Side-chain replacements in a minibinder against a Bacillus MaoC-like domain-containing protein

The target was a MaoC-like domain-containing protein from Bacillus.

Target sequence: MKTIEFIISEADIEAFAHVSGDFNPVHLDQEYAKVHGFPNRISHGLLTMGKVWSVLSSHFLKPNDLPYSYEMKFIAPVFVGDTVTLSINHVGDKWTIKGVCAKKPIINATILIKQ

Starting binder sequence: MNERKNLLKFILWFIIRKYYKEKVLKEGKDPEEVKEEIKEMLEEKLKKFGVDLSPKDFEELIDQITEI

This is the structural model for those sequences.
């Protein structure tokens, strides 16, 4: 098991909005997020999946690997600026990742890699 | 490969693959016509976001996008 951290930055959110075309203000506008009951802007789900993938692939996988399957359970929102701690395990081709923020679960992911 | 490149490649793969599957599997469009369309989409986005892929890596990504 390996533990790695990442942060969803403001730059990440803005870049992702432009890549994806998803400009929903809950991700981009701090006042809008607060009016809608969140303490801060929330990450796009796909951005969170991408950050998890980026960490996994950069540390453990071959160049040009992409997931054969990738499932993520979104347990709680991931807020801009918060530190996400990943616990990464694998058995055979199956990678299991648990993400916490301030020791509370926020995501669980299962990724299959074909060799 | 750096983390930024891996992140952008994954996001583009995910979005464009979803588009491909919708057009081919759900709408029944010709896979070869959609493949040419997504090549143009991918080239445009890679250039816009400063991601350099070799011709070999570009073709591999297209193959991965169009894998059913």
């Amino acid at each position: 098991m390996k533990t790695i951290e990442f942060i969803i930055s403001e730059a990440d959110i803005e870049a992702f909005a432009h890549v994806s075309g998803d400009f929903n203000p809950v991700h981009l506008d701090q006042e809008y997020a607060k009016v809608h009951g969140f303490p801060n802007r929330i990450s796009h789900g796909l951005l969170t999946m991408g950050k998890v993938w980026s960490v996994l692939s950069s540390h453990f996988l071959k160049p040009n690997d992409l997931p054969y399957s990738y499932e993520m359970k979104f347990i709680a929102p991931v807020f801009v600026g918060d530190t996400v701690t990943l616990s990464i395990n694998h058995v055979g081709d199956k990678w299991t990742i648990k993400g916490v923020c301030a020791k509370k679960p926020i995501i669980n992911a299962t990724i299959l890699i074909k060799q | 490969m750096n983390e930024r490149k891996n992140l952008l490649k994954f996001i583009l793969w995910f979005i464009i693959r979803k588009y491909y599957k919708e057009k081919v599997l759900k709408e029944g469009k010709d896979p070869e016509e959609v493949k040419e369309e997504i090549k143009e989409m991918l080239e445009e986005k890679l250039k816009k976001f400063g991601v350099d892929l070799s011709p070999k890596d570009f073709e591999e990504l297209i193959d991965q996008i169009t894998e059913i």

All structures and changes in binding described here were predicted by computation, and none was measured.

(1) The first mutant combined K5R and L7Y in the binder's first helix. Lys5 had no steady contact with the target, while Leu7 lay against target Leu47, Gly50 and Lys51. The pair was predicted to improve binding, and this mutant became the parent sequence. Tyr7 covered Leu47 and Gly50, Arg5 grazed target Pro63 and Asn64, and binder Ile11 gained contact with target Leu46. A flat ring may suit the surface left open by a glycine, although neither replacement could be credited alone.

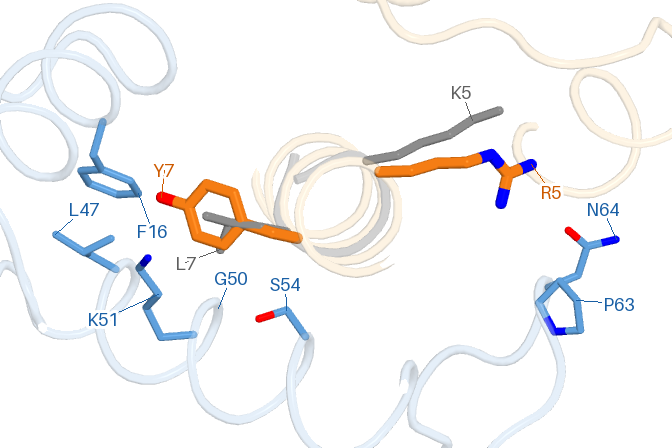
L7Y and K5R, with old side chains in gray, new ones in orange, and target residues including Leu47, Gly50, Pro63 and Asn64 in blue. These views use one predicted model apiece and draw its polar contacts as dashes; a bond that most other predictions lack is treated as absent in the text.

(2) Y7F, W13Y and D57E were made together. Tyr7 had rested on target Leu47 and Gly50, Trp13 on target Leu66 and Pro67, and Asp57, in the third helix, had hydrogen-bonded to target Asn64. Binding was predicted to be greatly impaired. Phe7 kept the tyrosine's contacts, but Tyr13 lost Pro67, and neither Glu57 nor binder Glu60 bonded to Asn64. A weaker hold on this target loop seemed the likeliest cause.

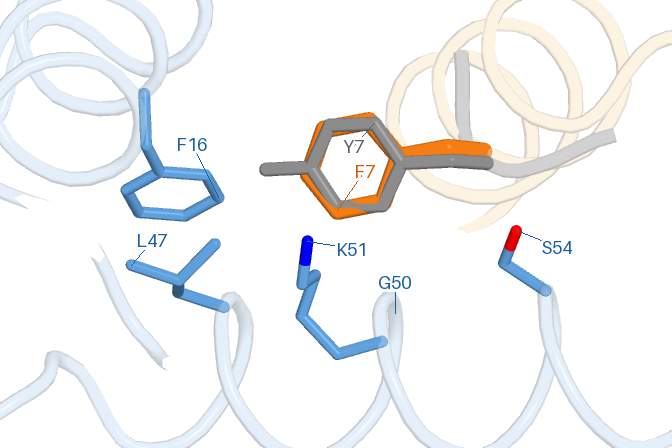
Y7F beside target Leu47, Gly50 and Lys51.

(3) L12E put a carboxylate in the first helix, where Leu12 had only brushed target Val19. The replacement was predicted to destabilize the complex severely. No reliable binding arrangement emerged, so new contacts could not be assigned. Because the original contact was so light, the leucine may have mattered mainly for the binder's own fold.

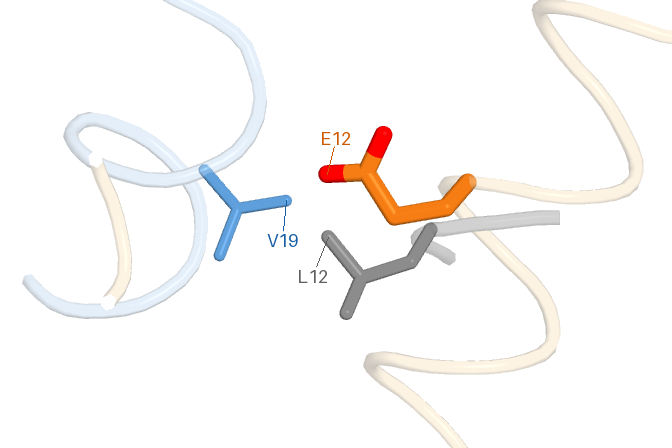
L12E near target Val19.

(4) W13Y was paired with K26E, further along the first helix. Trp13 had covered target Leu66 and Pro67, whereas Lys26 had no lasting target partner. This mutant was predicted to impair binding substantially. Tyr13 reached only Leu66, Glu26 stayed off the interface, and hydrogen bonds from binder Asn6 to target Ser58 and binder Glu60 to target Asn64 disappeared. Suspicion fell on W13Y, which mutant 2 also carried.

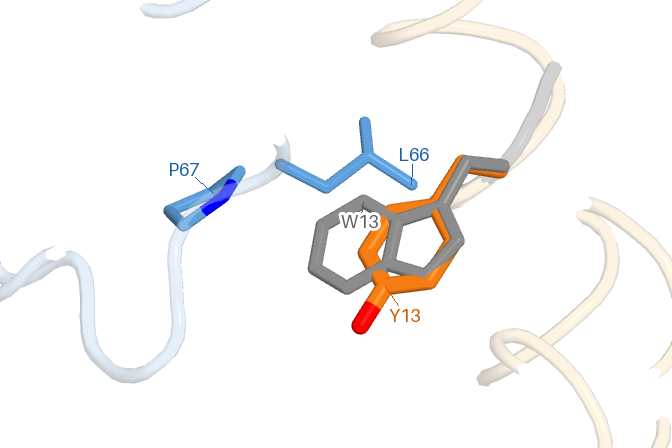
W13Y, from the double mutant, with target Leu66 and Pro67.

(5) W13Y was then made alone, exchanging the indole that lay on target Leu66 and Pro67 for a phenol. A large destabilization of the complex was predicted. The Pro67 contact was again lost, as was the bond from binder Asn6 to target Ser58. The smaller, more polar ring probably could not span both loop residues, and this replacement was sufficient to account for mutants 2 and 4.

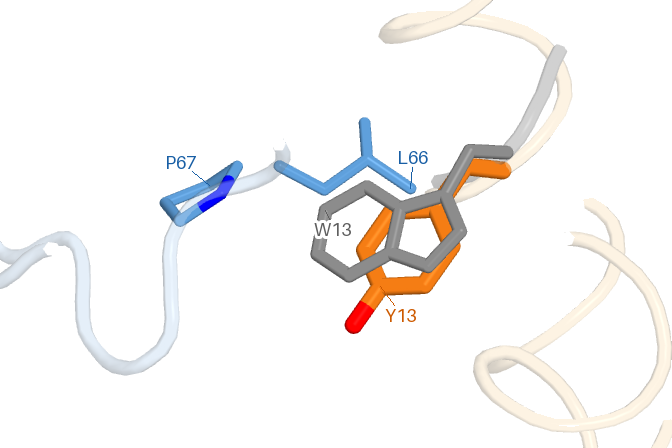
The single replacement W13Y with target Leu66 and Pro67.

(6) I38V shortened a second-helix side chain that had no steady contact with the target. Predicted binding was essentially unchanged, and the parent sequence was kept. Val38 also stayed clear of the target, consistent with a conservative change outside the interface.

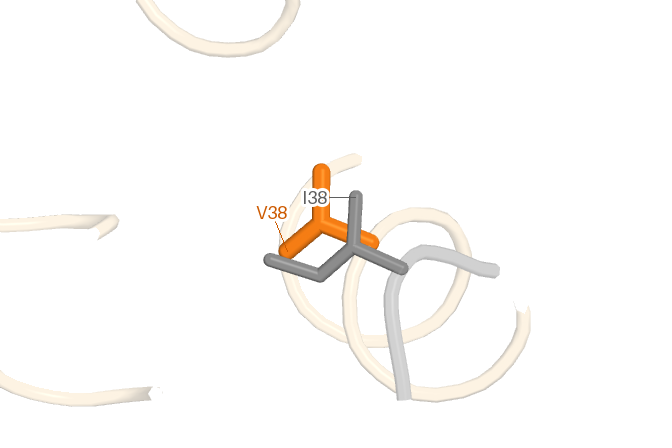
I38V, with no target residue close enough to be drawn.

(7) K9L, F49Y and E67D altered three separate parts of the binder. Lys9 had hydrogen-bonded to target Asn64 and the backbone of Pro63, Phe49 in the second helix had touched target Val19, and Glu67, near the C-terminus, had no regular partner. Together they were predicted to stabilize the complex, and all three entered the parent sequence. Leu9 lightly touched target Asn64 and Leu66, Tyr49 stayed on Val19, and Asp67 remained free. Binder Arg5 gained a hydrogen bond to Asn64, while binder Glu60 and Gln64 lost theirs. These contacts did not readily explain the gain or single out one replacement.

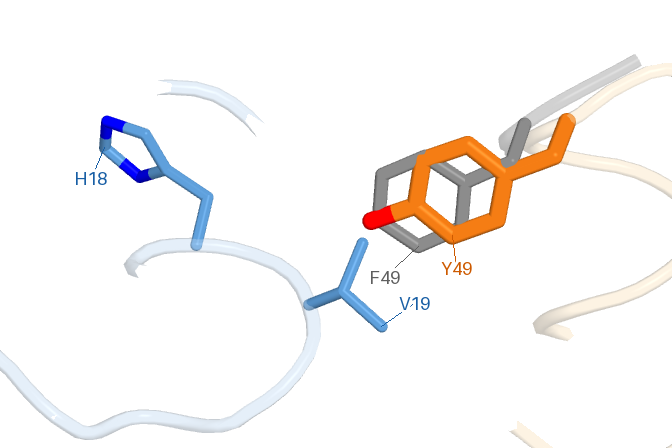
F49Y beside target His18 and Val19.

(8) F10L was combined with L61R. Phe10 had sat among target Leu46, Met49, Gly50, Trp53, Pro67 and Tyr70, while Leu61, in the third helix, had grazed target Leu66. The mutant was predicted to impair binding severely, and it could not be placed on the target with confidence. Leucine probably underfilled the hydrophobic pocket, although the new charge at position 61 may also have contributed.

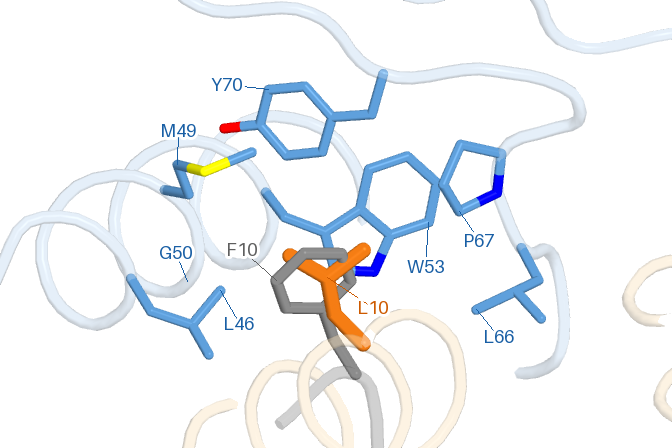
F10L among target Leu46, Met49, Trp53, Pro67 and Tyr70.

(9) L12Q and F14Y added polar groups to the first helix, where Leu12 had skimmed target Val19 and Phe14 had leaned on target Leu46. The complex was predicted to be destabilized. Both new side chains kept those contacts, but binder Ile15 lost Leu46 and binder Asn6 lost its bond to target Ser58. Either polar group may have disturbed the packing around this nonpolar patch.

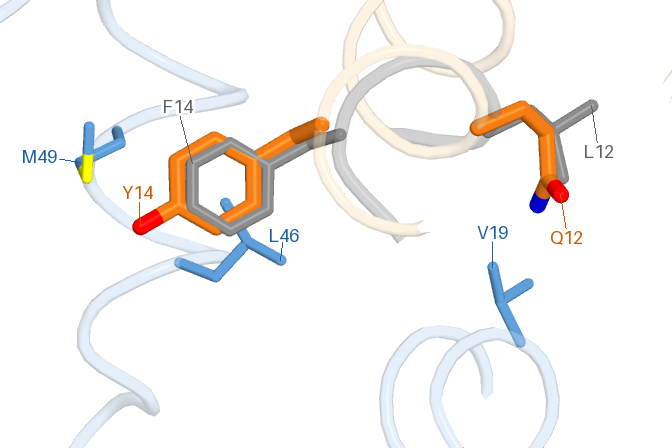
F14Y and L12Q with target Val19, Leu46 and Met49.

(10) K45R exchanged one basic residue for another in the second helix, where Lys45 had been in marginal contact with target Val19. No appreciable change in binding was predicted, and the replacement was not retained. Arg45 was just as peripheral, which suggested that the target made little distinction between the two.

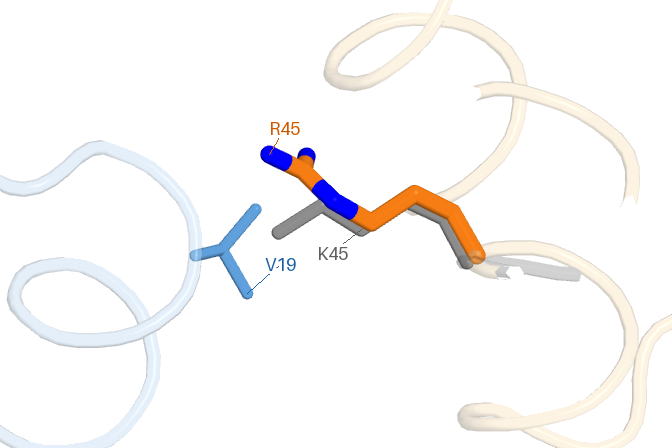
K45R near target Val19.

(11) Y7R put a flexible, positively charged side chain in place of the ring lying on target Leu47 and Gly50. It was predicted to impair binding. Arg7 formed a salt bridge with target Asp12, but it left Leu47 and came close to the like charge of target Lys51, while binder Ile11 lost target Leu46. Repulsion and reduced hydrophobic packing apparently outweighed the new ion pair.

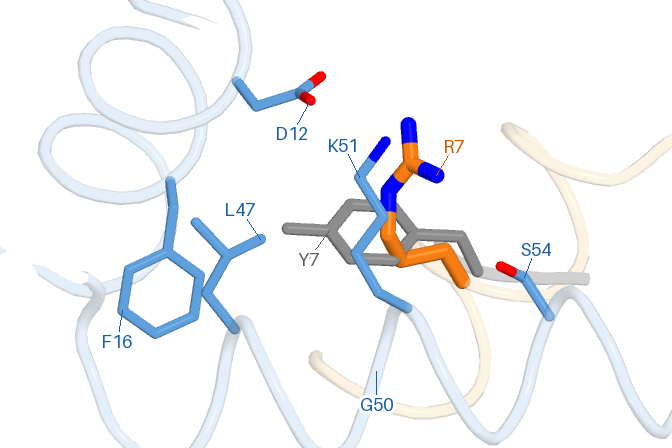
Y7R with target Asp12, Leu47, Gly50 and Lys51.

(12) I15L and Q64R were introduced together. Ile15 had contacted target Ser20 and Leu46, and Gln64, in the third helix, had just reached target Leu66. The predicted stability of the complex stayed about the same, so the parent sequence stood. Leu15 added target Val19, and Arg64 lay against Leu66 and hydrogen-bonded to the backbone of target Leu66 and Pro67. The extra contacts brought no evident benefit, perhaps because ordering and desolvating an arginine has its own cost.

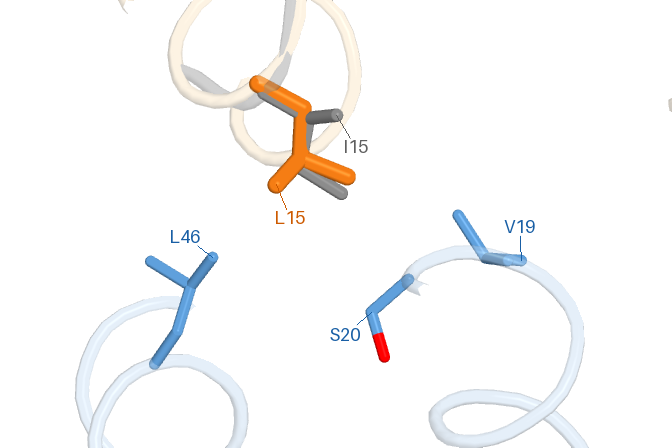
I15L beside target Val19, Ser20 and Leu46.

(13) E3Y changed a residue at the start of the first helix, where Glu3 had made only glancing contact with target Ser54, Ser58 and His59. The replacement was predicted to improve binding and was carried into the parent sequence. Tyr3 settled against target Val55, Ser58 and His59, with a hydrogen bond to His59 and a backbone hydrogen bond to Ser54. Binder Met1 also reached Ser58, although binder Asn6 lost its bond to target Ser57. Tyrosine probably suited this partly polar surface by offering both a ring and a hydroxyl group.

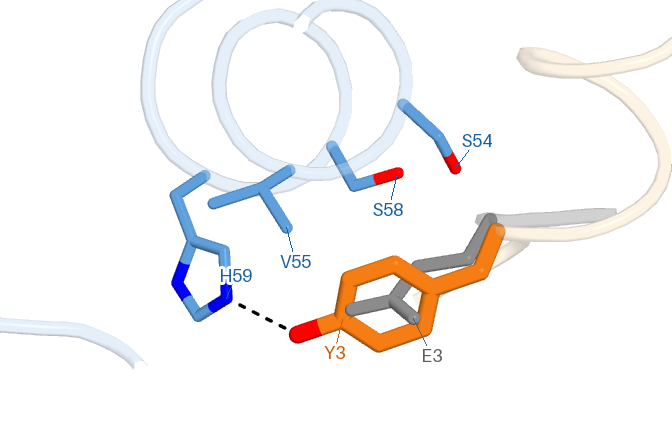
E3Y with target Ser54, Val55, Ser58 and His59.

(14) The next mutant carried Y3S, I11V and L53H. Tyr3 had lain on target Val55, Ser58 and His59, Ile11 on target Phe16 and Leu46, and Leu53, in a binder loop, had brushed target Asn64. The combination was predicted to destabilize the complex. Ser3 kept only the backbone bond to target Ser54, Val11 lost Leu46, and His53 made no steady contact. Reduced packing was the probable cause, but it could not be assigned to one site.

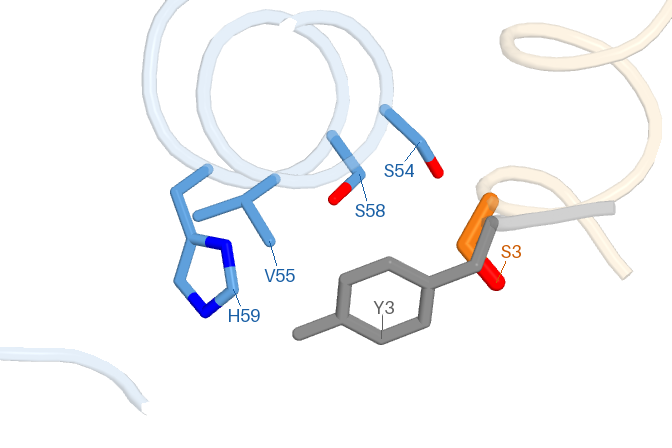
Y3S beside target Ser54, Val55, Ser58 and His59.

(15) F10M was accompanied by D57E and L61Q. Phe10 had filled the pocket around target Met49, Trp53 and Tyr70, Asp57 had bonded to target Asn64, and Leu61 had lightly touched target Leu66. A major impairment of binding was predicted, and no dependable model of the complex resulted. As in mutant 8, the pocket may have needed a rigid aromatic ring. However, both mutants also made position 61 polar, so the role of Phe10 was not isolated.

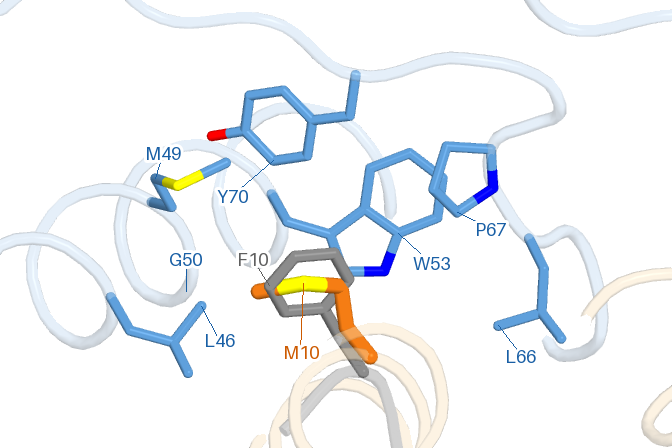
F10M among target Leu46, Met49, Trp53, Pro67 and Tyr70.

(16) Y7H placed an imidazole where Tyr7 had covered target Leu47 and Gly50. It was predicted to destabilize the complex strongly. His7 contacted Gly50 and target Lys51, and the binder shifted, with its Arg5 replacing its Tyr3 in backbone bonding to target Ser54. Like arginine, histidine gave up Leu47, suggesting that a sizeable nonpolar surface at position 7 helped to hold the helix in place.

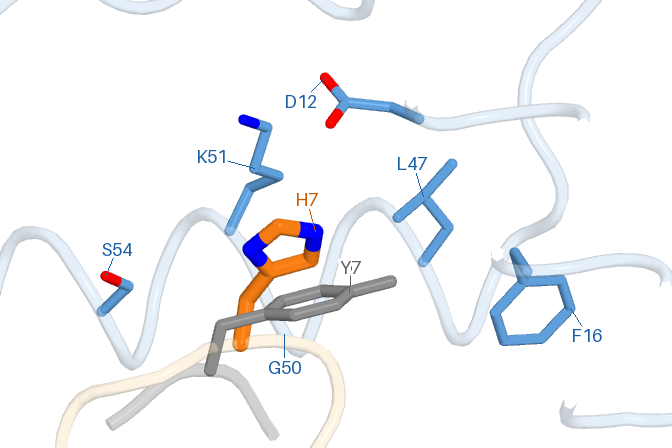
Y7H with target Leu47, Gly50, Lys51 and Ser54.

(17) Y3D, D57N and L61I were combined. Tyr3 had engaged target Val55, Ser58 and His59, Asp57 had bonded to target Asn64, and Leu61 had skimmed target Leu66. Binding was predicted to be markedly impaired. Asn57 preserved its bond and Ile61 made fuller contact with Leu66, whereas Asp3 bonded to Ser58 but lost the ring's packing. Together with the glutamate and serine variants, this pointed to a preference for a ring at position 3, though the other replacements could not be excluded.

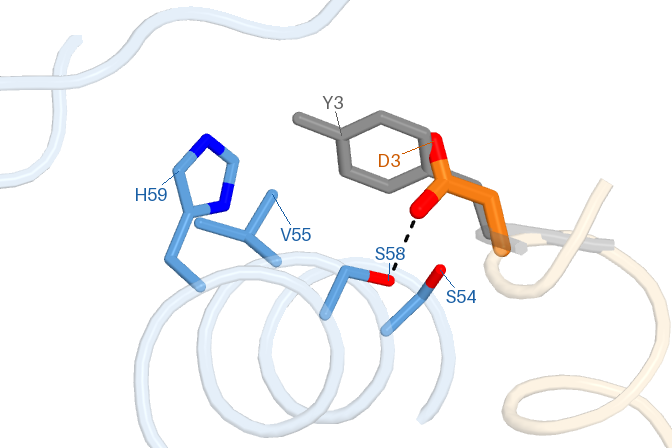
Y3D near target Ser54, Val55, Ser58 and His59.

(18) M1L, L12A and L53G were made together. The N-terminal Met1 had rested on target Ser58 and His59, while Leu12 and Leu53 had grazed target Val19 and Asn64, respectively. The mutant was predicted to destabilize the complex greatly. Leu1 kept only His59, Ala12 and Gly53 had no steady target contact, and binder Ile15 came away from target Val19, Ser20 and Leu46. Trimming the two leucines may have removed internal support for the first helix, in keeping with the other mutants at position 12.

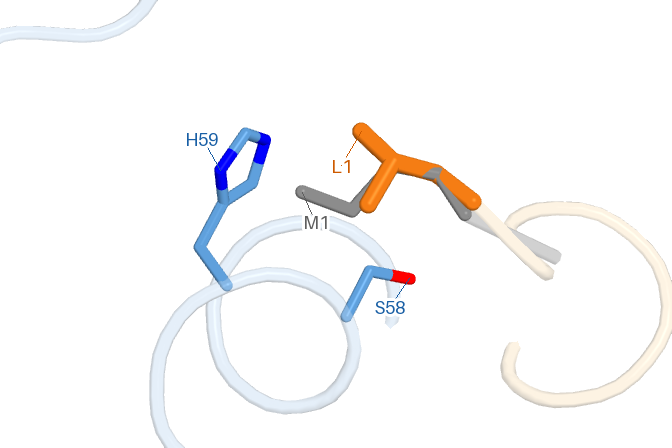
M1L beside target Ser58 and His59.

(19) L9E introduced a negative charge where Leu9 had lightly touched target Asn64 and Leu66. It was predicted to impair binding sharply. Glu9 grazed only Asn64, and the binder's N-terminal end loosened, with Met1 losing target Ser58 and Tyr3 losing target Val55 and its bond to target His59. A carboxylate may be poorly accommodated beside the target loop, but the local contacts did not explain so large an effect.

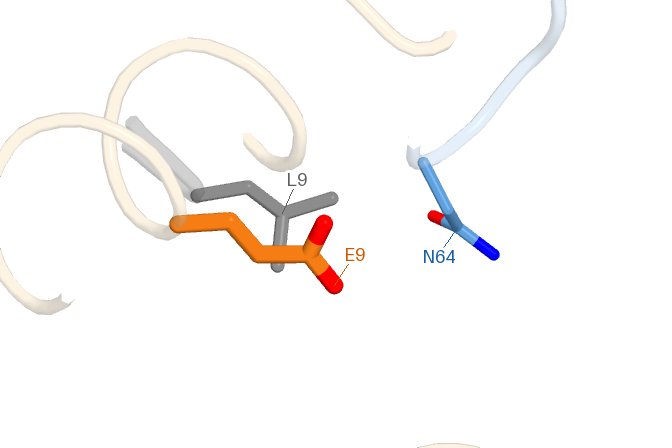
L9E near target Asn64.

The best design overall was mutant 13, which carried E3Y, K5R, L7Y, K9L, F49Y and E67D. Its interface was modelled with confidence, and together these replacements were predicted to improve binding greatly over the starting design.

Final binder sequence: MNYRRNYLLFILWFIIRKYYKEKVLKEGKDPEEVKEEIKEMLEEKLKKYGVDLSPKDFEELIDQITDI

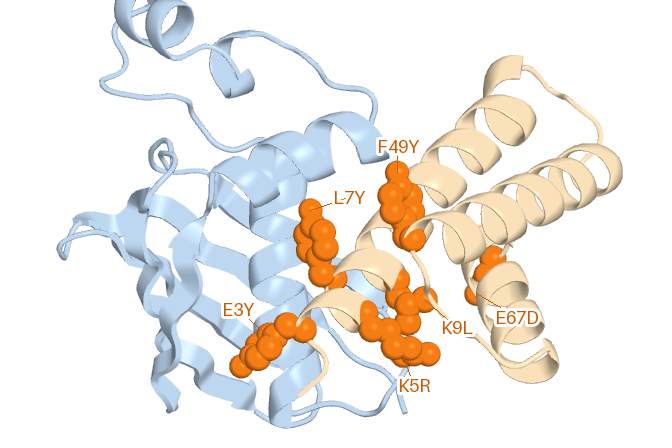
The whole final complex, with the target in pale blue, the binder in pale orange, and side chains that differ from the start as orange spheres.

Against this target, the predictions favored a binder whose first helix presented an aromatic, largely nonpolar face. At its center, Phe10 occupied the pocket formed by target Leu46, Met49, Gly50, Trp53, Pro67 and Tyr70. Single replacements supported tyrosine at position 3 against target Val55, Ser58 and His59, tyrosine at position 7 over target Leu47 and Gly50, and tryptophan at position 13 across target Leu66 and Pro67. Binder Ile11, Phe14 and Ile15 extended the hydrophobic surface around target Leu46. Hydrogen bonds from binder Arg5 and Asp57 to target Asn64, and from binder Asn6 to target Ser58, completed the interface.

The predictions disfavored smaller or charged residues in place of the rings at binder positions 3, 7, 10 and 13, although the evidence at position 10 came only from combined replacements. They also disfavored glutamate at positions 9 and 12, where leucine was preferred despite its slight contact with the target. Conservative changes at the periphery made little difference, and an added salt bridge or hydrogen bond did not make up for lost aromatic packing.